The target was an MmcQ/YjbR family DNA-binding protein from Alphaproteobacteria.

Target sequence: MTREDLKAFCAALPQATHVVQWGNADVYKVGGKVFAIIGMAQSGASVTFKASDLAYEILSDSPGLRPAPYMASRGLKWIQHYDAPGLSDDSLRDHIAASYEMVLSGLSKKKRAALGL

Starting minibinder sequence: RRELDREVSRLSPFDAVIFALLLVSEGVFPTERNRREAERLYDEFVRSGSEAAAHRVAKQVGRLAE

Structure prediction before any mutation:
């Protein structure tokens, strides 16, 4: 996926908000919490997303993927797609959507109600 | 403490900022005071920080999360 394809996908998720931050990072949030960060990689775009325990185990050693540095020791399971081969386009979409759903489900009941989600 | 600093120093400036951002976003700090201070440091960095400040803010936020 191109960087623009990734941005369009993230932006289309319900109530997703976007900010460009330091380092030309495209940061996508739901309810004020990050679910995806898009940046530059050697061969295109990088994507950082939250992973379930199972996905984290599977993806952590996959070529072109890695744990976000130093988060796991704090119990925080985030994966970076930083190089090829990485994930297929469909798989990358699925994992980003799963990250969104995990972050959404972690919001307070009040916050979700305010978003209509 | 010094181990965190060495680890953060090995990150690219971009990855150091991601580290700080995710800690702030996840909100896993020992005290509410530490959480507020980490948010303040990150917000100040985003508004006006240089590349040189990226590792510094990441170390500060990382220490607050300990």
């Amino acid at each position: 996926m191109t960087r623009e394809d990734l941005k369009a996908f993230c932006a289309a998720l319900p109530q997703a908000t976007h900010v460009v931050q330091w380092g030309n990072a495209d940061v996508y949030k739901v309810g004020g919490k990050v679910f995806a960060i898009i940046g530059m990689a050697q061969s295109g775009a990088s994507v950082t997303f939250k992973a379930s325990d199972l996905a984290y185990e599977i993806l952590s050693d996959s070529p072109g993927l890695r744990p976000a540095p130093y988060m796991a020791s704090r119990g925080l399971k985030w994966i970076q797609h930083y190089d090829a081969p990485g994930l297929s386009d469909d798989s990358l979409r699925d994992h980003i959507a799963a990250s969104y759903e995990m972050v959404l489900s972690g919001l307070s009941k009040k916050k979700r109600a305010a978003l209509g989600l | 403490r010094r181990e965190l600093d060495r680890e953060v120093s090995r990150l690219s400036p971009f990855d150091a900022v991601i580290f700080a951002l995710l800690l702030v976003s996840e909100g896993v700090f020992p005290t509410e005071r530490n959480r507020r201070e980490a948010e303040r440091l990150y917000d100040e960095f985003v508004r006006s920080g240089s590349e040189a400040a990226a590792h510094r803010v990441a170390k500060q936020v990382g220490r607050l999360a300990e």

All structures and outcomes described here were computed predictions, and no affinity was measured.

## Trial 1: E26R/V28N

E26R/V28N was predicted to be strongly deleterious, and the starting design remained the parent sequence. Binder E26 had formed a salt bridge with target K50 and a hydrogen bond with target W78. Arginine lost both and brought its positive charge near target K33, while asparagine gave up the valine's contact with target L76. Charge reversal beside these lysines was a plausible cause, although the edits were not tested separately.

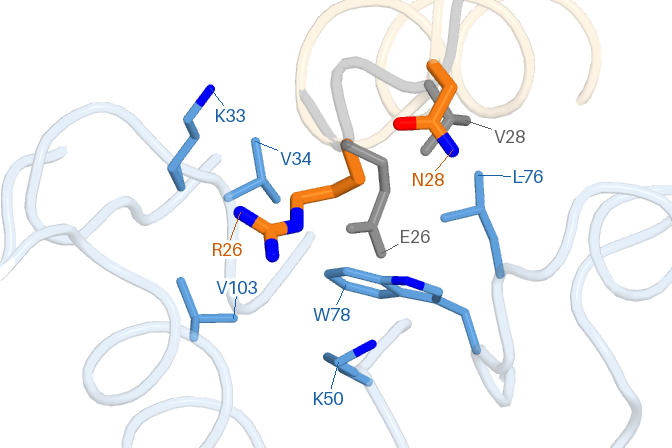
E26R/V28N near target K33, K50, L76 and W78, with old side chains in gray, new ones in orange and target residues in blue. Throughout, dashed lines are the polar contacts of just the one model drawn; some don't hold up in repeat predictions, and the text doesn't count them.

## Trial 2: P13S/L22H

With P13S/L22H, the modelled interface deteriorated sharply, and the binder could not be placed reliably. In the parent sequence, P13 touched target W22, and L22 sat among target V34, I37, M71 and W78. A polar histidine probably suited that hydrophobic pocket poorly, though losing the proline may also have mattered.

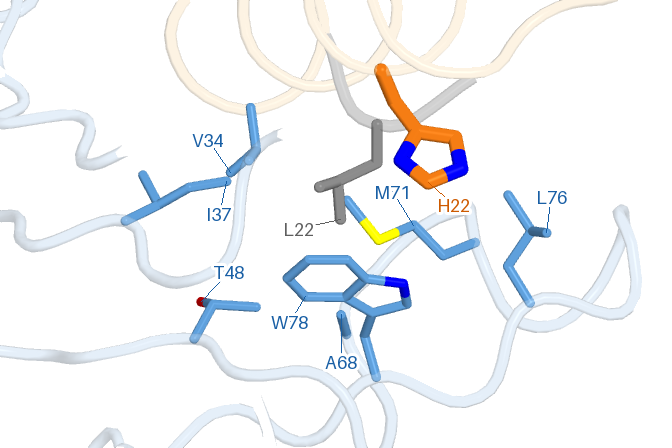
L22H among target V34, I37, M71 and W78.

## Trial 3: E7D/A65Y

E7D/A65Y was predicted to be neutral and was not kept. In helix 1, aspartate still touched target Y70 but lacked the earlier backbone hydrogen bond to it. In helix 4, the new tyrosine lay against target R74 and hydrogen-bonded to its backbone. These and other gains and losses may have roughly cancelled.

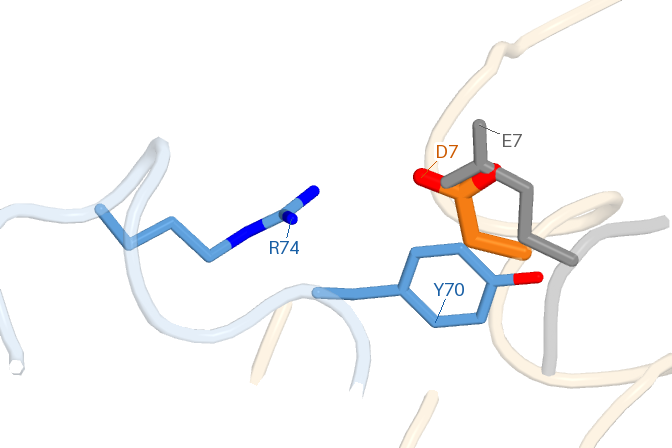
E7D beside target Y70 and R74.

## Trial 4: P13L/D15P

The pair P13L/D15P was expected to hurt badly and was dropped. Binder D15 had made a salt bridge with target R66 and a hydrogen bond with target Q80, whereas proline merely rested against target P69. Leucine at position 13 lost the contact with target W22. Besides removing well-matched polar interactions, the new proline, which has no backbone NH, may have disturbed helix 2.

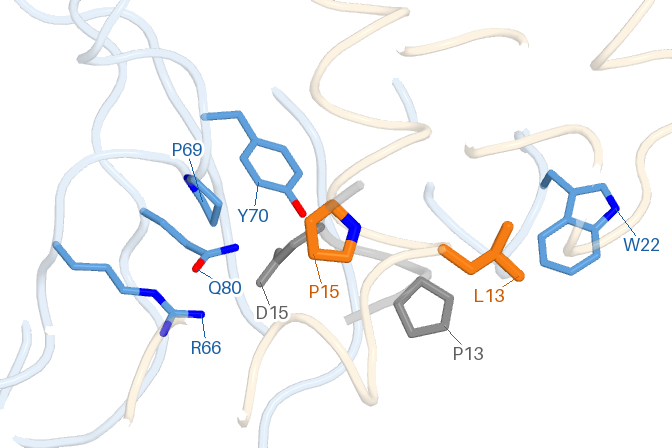
P13L/D15P near target W22, R66, P69 and Q80.

## Trial 5: R10E/S25D

R10E/S25D was predicted to be beneficial, and the variant became the parent sequence. Binder D25 kept the serine's hydrogen bonds, from its own backbone to target K33 and to the backbone of target V34. Position 10 went from grazing target Y70 to having no stable contact. Elsewhere, binder L4 and D5 engaged target Y70 in place of binder E7 and L11, and binder V8 reached target P69. An acid near target K33 may have been electrostatically favorable, but no new salt bridge appeared at position 25, and neither edit was tested alone.

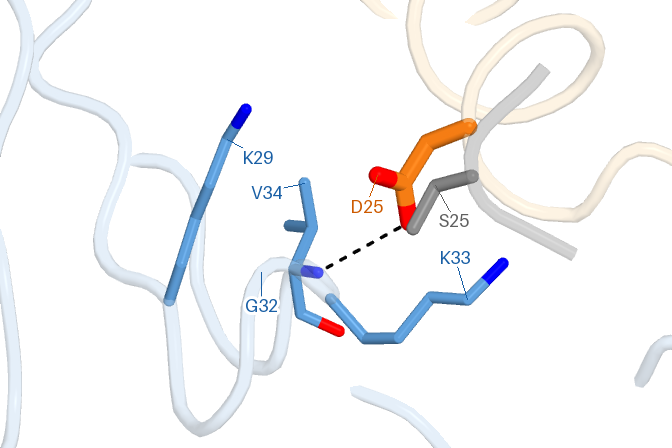
S25D beside target K29, G32, K33 and V34.

## Trial 6: I18Q/L22W

I18Q/L22W was predicted to be highly deleterious, yielding no dependable binding geometry, and was discarded. Binder I18 and L22, about a helical turn apart, had both leaned on target I37. Glutamine presumably brought unwelcome polarity to this surface, and tryptophan may have been too bulky for the leucine's pocket.

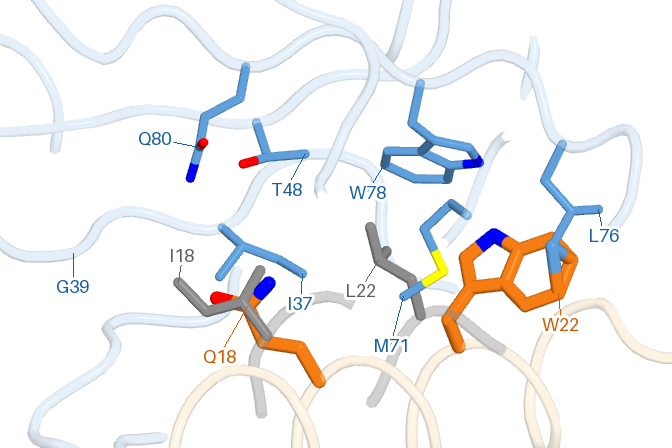
I18Q/L22W near target I37, T48, M71 and W78.

## Trial 7: L23V/G62A

The edits L23V/G62A were expected to hurt and were not retained. Valine still reached target M71, as leucine had, but alanine lost the glycine's backbone hydrogen bond to target R74. The added methyl group may have hindered a close approach, and β-branched valine is also generally less comfortable in a helix than leucine.

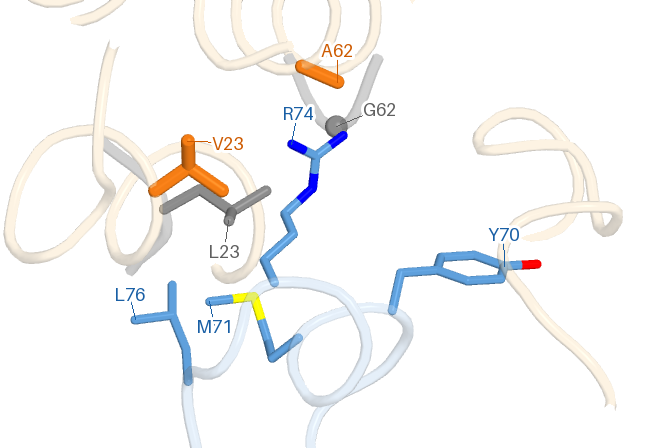
L23V/G62A near target Y70, M71 and R74.

## Trial 8: F19W/L23V

After F19W/L23V, the modelled interface deteriorated, so the parent sequence stood. Binder F19 had fitted against target A68, P69 and Q80; tryptophan exchanged the last of these for target Y70. Valine now only brushed target M71 and Y70. The larger ring may have eased helix 2 away from the surface, although L23V, shared with the previous trial, could itself have been responsible.

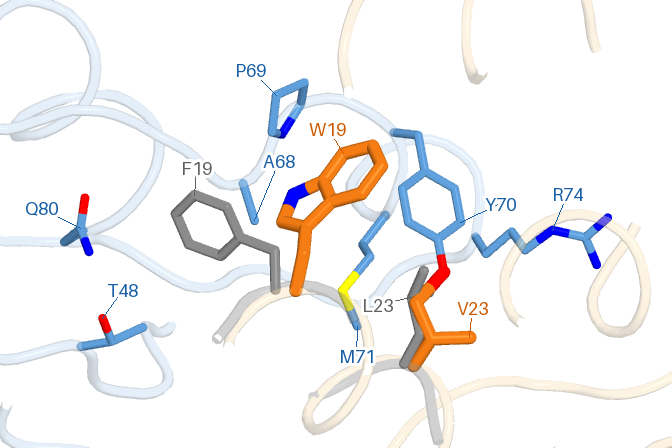
F19W/L23V near target A68, P69, Y70, M71 and Q80.

## Trial 9: E26D/G62Q

E26D/G62Q was predicted to be deleterious and was set aside. The shorter acid preserved the salt bridge to target K50 and the hydrogen bond to target W78. Glutamine, like alanine before it, lost the backbone hydrogen bond to target R74. The contacts therefore pointed toward binder position 62, without excluding a cost from shortening the acid.

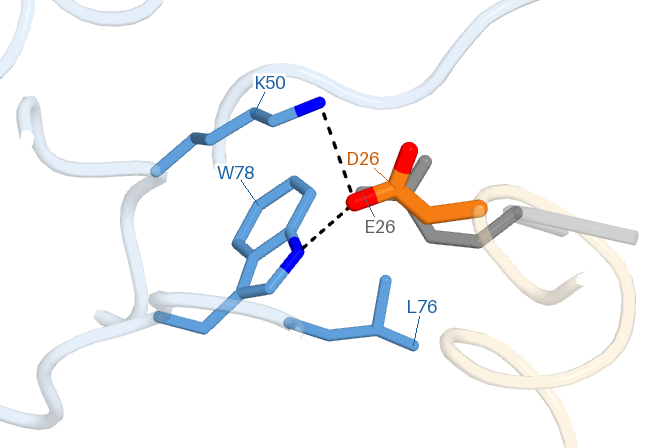
E26D beside target K50, L76 and W78.

## Trial 10: L11M/G62A

With L11M/G62A, the modelled interface deteriorated, and neither edit was kept. Methionine reproduced the leucine's contacts with target R66 and P69, while alanine touched target Y70 and lacked the bond to target R74. Each variant replacing binder G62 had now lost that bond and fared worse, suggesting a preference for glycine, although another edit was always present.

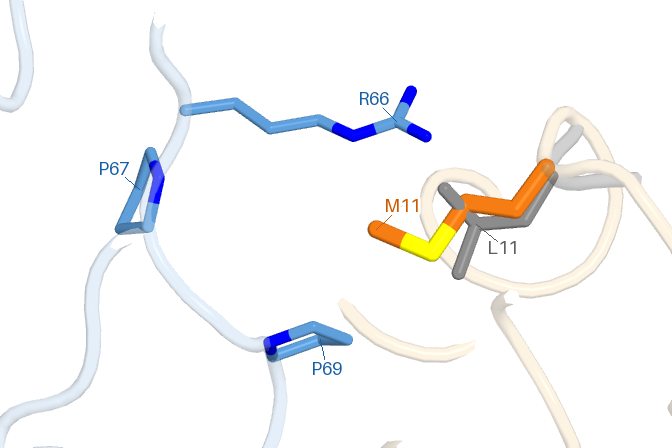
L11M beside target R66, P67 and P69.

## Trial 11: F14M/I18L

F14M/I18L was expected to hurt and was not adopted. Methionine stayed against target G23 but lost the phenylalanine's contact with target W22. Leucine retained target I37 and added target T48, while the hydrogen bond from binder D5 to target Y70 disappeared. Loss of aromatic packing was one reasonable explanation, and the altered branching at binder position 18 was another.

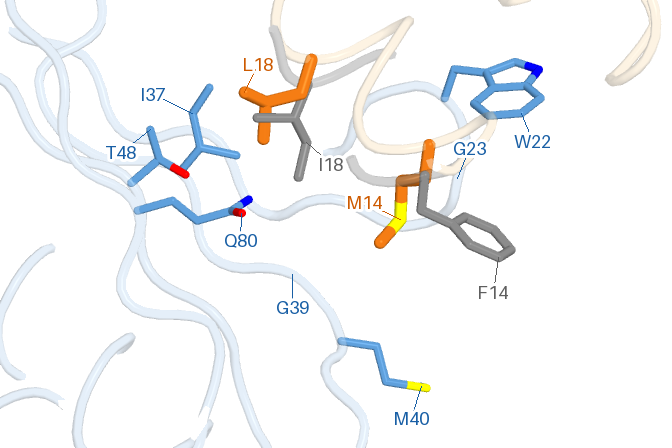
F14M/I18L near target W22, G23, I37 and T48.

## Trial 12: L11D/A65W

L11D/A65W was predicted to be severely deleterious and was rejected. Aspartate traded the leucine's packing against target R66 and P69 for a hydrogen bond to target Y70. Tryptophan lay against target R74 and L76 but lost the alanine's backbone hydrogen bond to that arginine. The binder shifted, and its L4, D5 and V8 lost their contacts, suggesting that the new side chains were accommodated at the expense of helix 1.

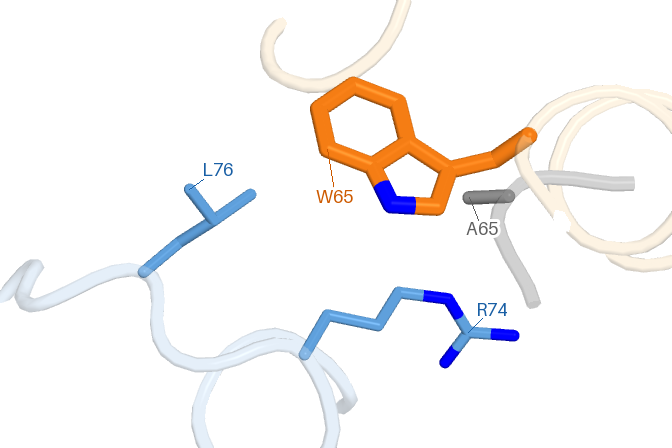
A65W beside target R74 and L76.

## Trial 13: L23F/E26I

Under L23F/E26I, the modelled interface deteriorated greatly, leaving no trustworthy pose, and the parent sequence was retained. Isoleucine could not supply the glutamate's salt bridge to target K50 or hydrogen bond to target W78, and phenylalanine may have crowded target M71. As in trial 1, removing the acid accompanied a large predicted loss.

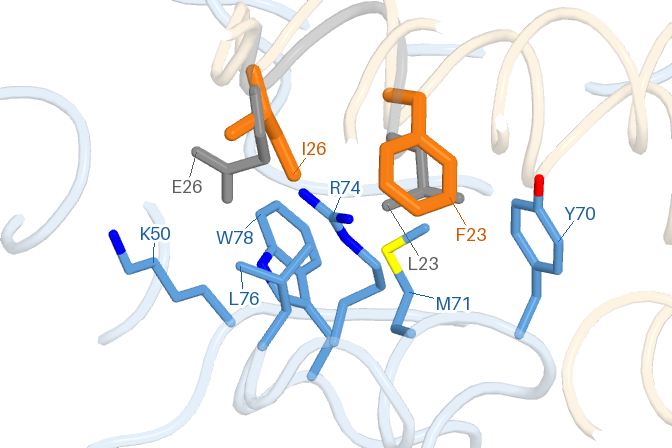
L23F/E26I near target K50, M71, L76 and W78.

## Trial 14: L22M/K59V

The edits L22M/K59V were expected to hurt and were left behind. Methionine touched the same target residues as leucine (V34, I37, M71 and W78), and valine lost only a glancing contact with target Y70. Nevertheless, the binder moved, meeting that tyrosine through its E7 and E10 instead of its L4 and D5. Contacts at the edited sites did not explain the result.

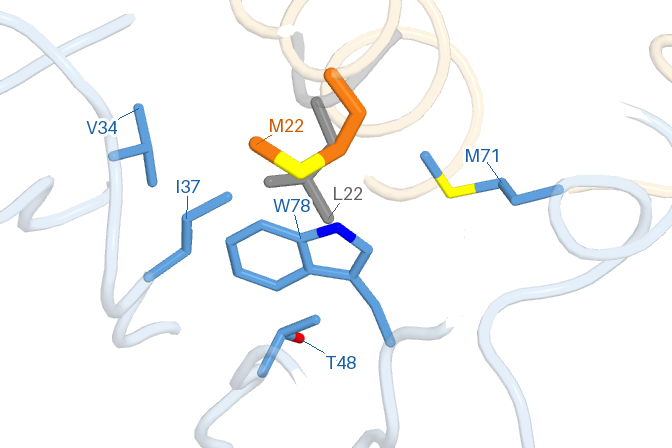
L22M among target V34, I37, M71 and W78.

## Trial 15: F14W/V17I

With F14W/V17I, the modelled interface improved, and both edits entered the parent sequence. Tryptophan preserved the phenylalanine's contacts with target W22 and G23 and extended to target M40. Isoleucine, like valine, lay against target W22. Both edits enlarged a side chain while keeping its character, probably burying more nonpolar surface, but their contributions could not be separated.

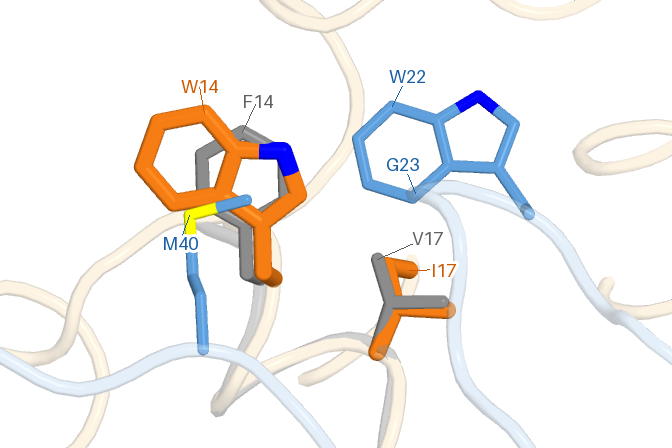
F14W/V17I beside target W22, G23 and M40.

## Trial 16: E51R/R63L

E51R/R63L was expected to hurt severely, gave no reliable placement of the binder, and was dropped. Binder E51 had rested against target W22, whereas binder R63 had only skimmed target Y70. These modest contacts hardly explained so large an effect; changing the charges on helix 4 may have unsettled the binder itself.

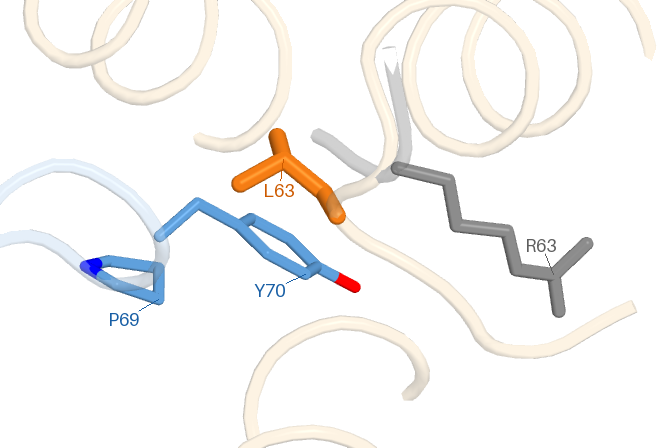
R63L near target P69 and Y70, with the variant laid onto the pose of the parent sequence.

## Trial 17: L4R/E10R

L4R/E10R was predicted to be beneficial and was carried forward, restoring the original arginine at position 10. Binder R4 lay against target Y70, as leucine had, and position 10 still had no lasting contact. The contacts thus offered no clear reason for the gain. Arginine can interact favorably with an aromatic ring, and it may also have suited an exposed part of helix 1.

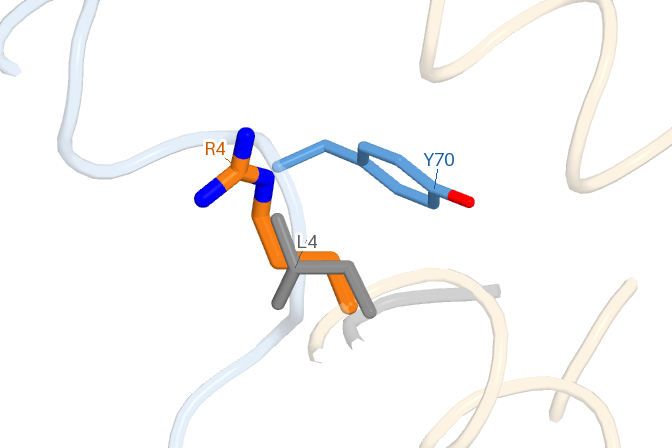
L4R beside target Y70.

## Trial 18: F45D/E51N

After F45D/E51N, the modelled interface deteriorated sharply, and the edits were discarded. Binder F45 and E51 had both touched target W22, and neither replacement held a steady contact with the target. Binder Y42 met that tryptophan instead but lost its hydrogen bond to target Q21. Short polar side chains were probably poor cover for the broad indole ring.

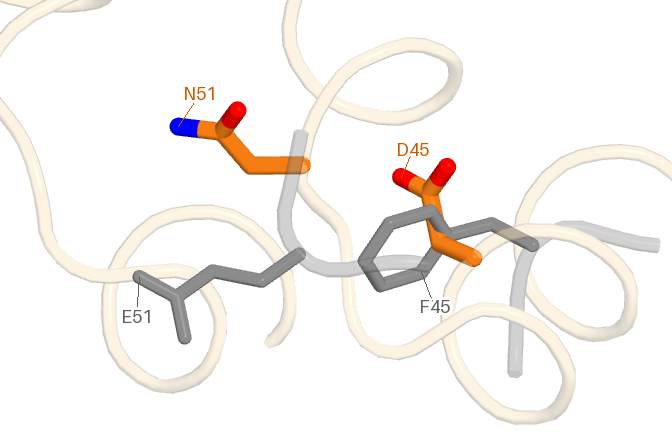
F45D/E51N, with the previous binder laid onto the new pose and no target residue near enough to be drawn.

## The final design and the target's preferences

The best design came from trial 17. It differed from the start by L4R/F14W/V17I/S25D, and its modelled interface was greatly improved and confidently predicted.

Final sequence: RRERDREVSRLSPWDAIIFALLLVDEGVFPTERNRREAERLYDEFVRSGSEAAAHRVAKQVGRLAE

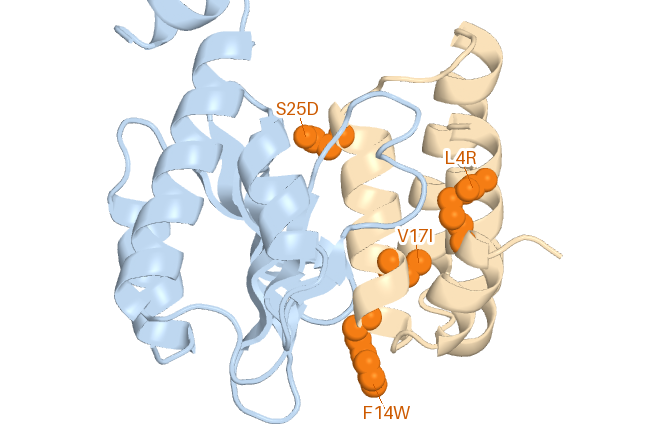
The whole final complex, with the target in pale blue, the binder in pale orange and side chains that differ from the start as orange spheres.

The predictions favored a hydrophobic face on binder helix 2, flanked by acids. At its center, aliphatic I18, L21, L22 and L23 covered the target surface formed by V34, I37, M71 and W78, while binder F19 met target A68 and P69. At the ends, binder D15 paired with target R66 and Q80, binder E26 with target K50 and W78, and binder D25 lay beside target K33.

Around this helix, the models favored enclosing target W22 with large nonpolar side chains at binder positions 14, 17 and 45, with E51 alongside. Binder R4, D5, V8 and L11 engaged the target stretch from R66 to Y70, and glycine appeared preferable at binder position 62.

Because edits came in pairs, the liabilities remained inferences. The predictions argued most strongly against removing the acids at binder positions 15 and 26, putting histidine or tryptophan at 22, introducing polar side chains at 11, 18 or 45, and replacing E51. They favored keeping the central leucines and salt bridges intact while extending nonpolar contact around target W22.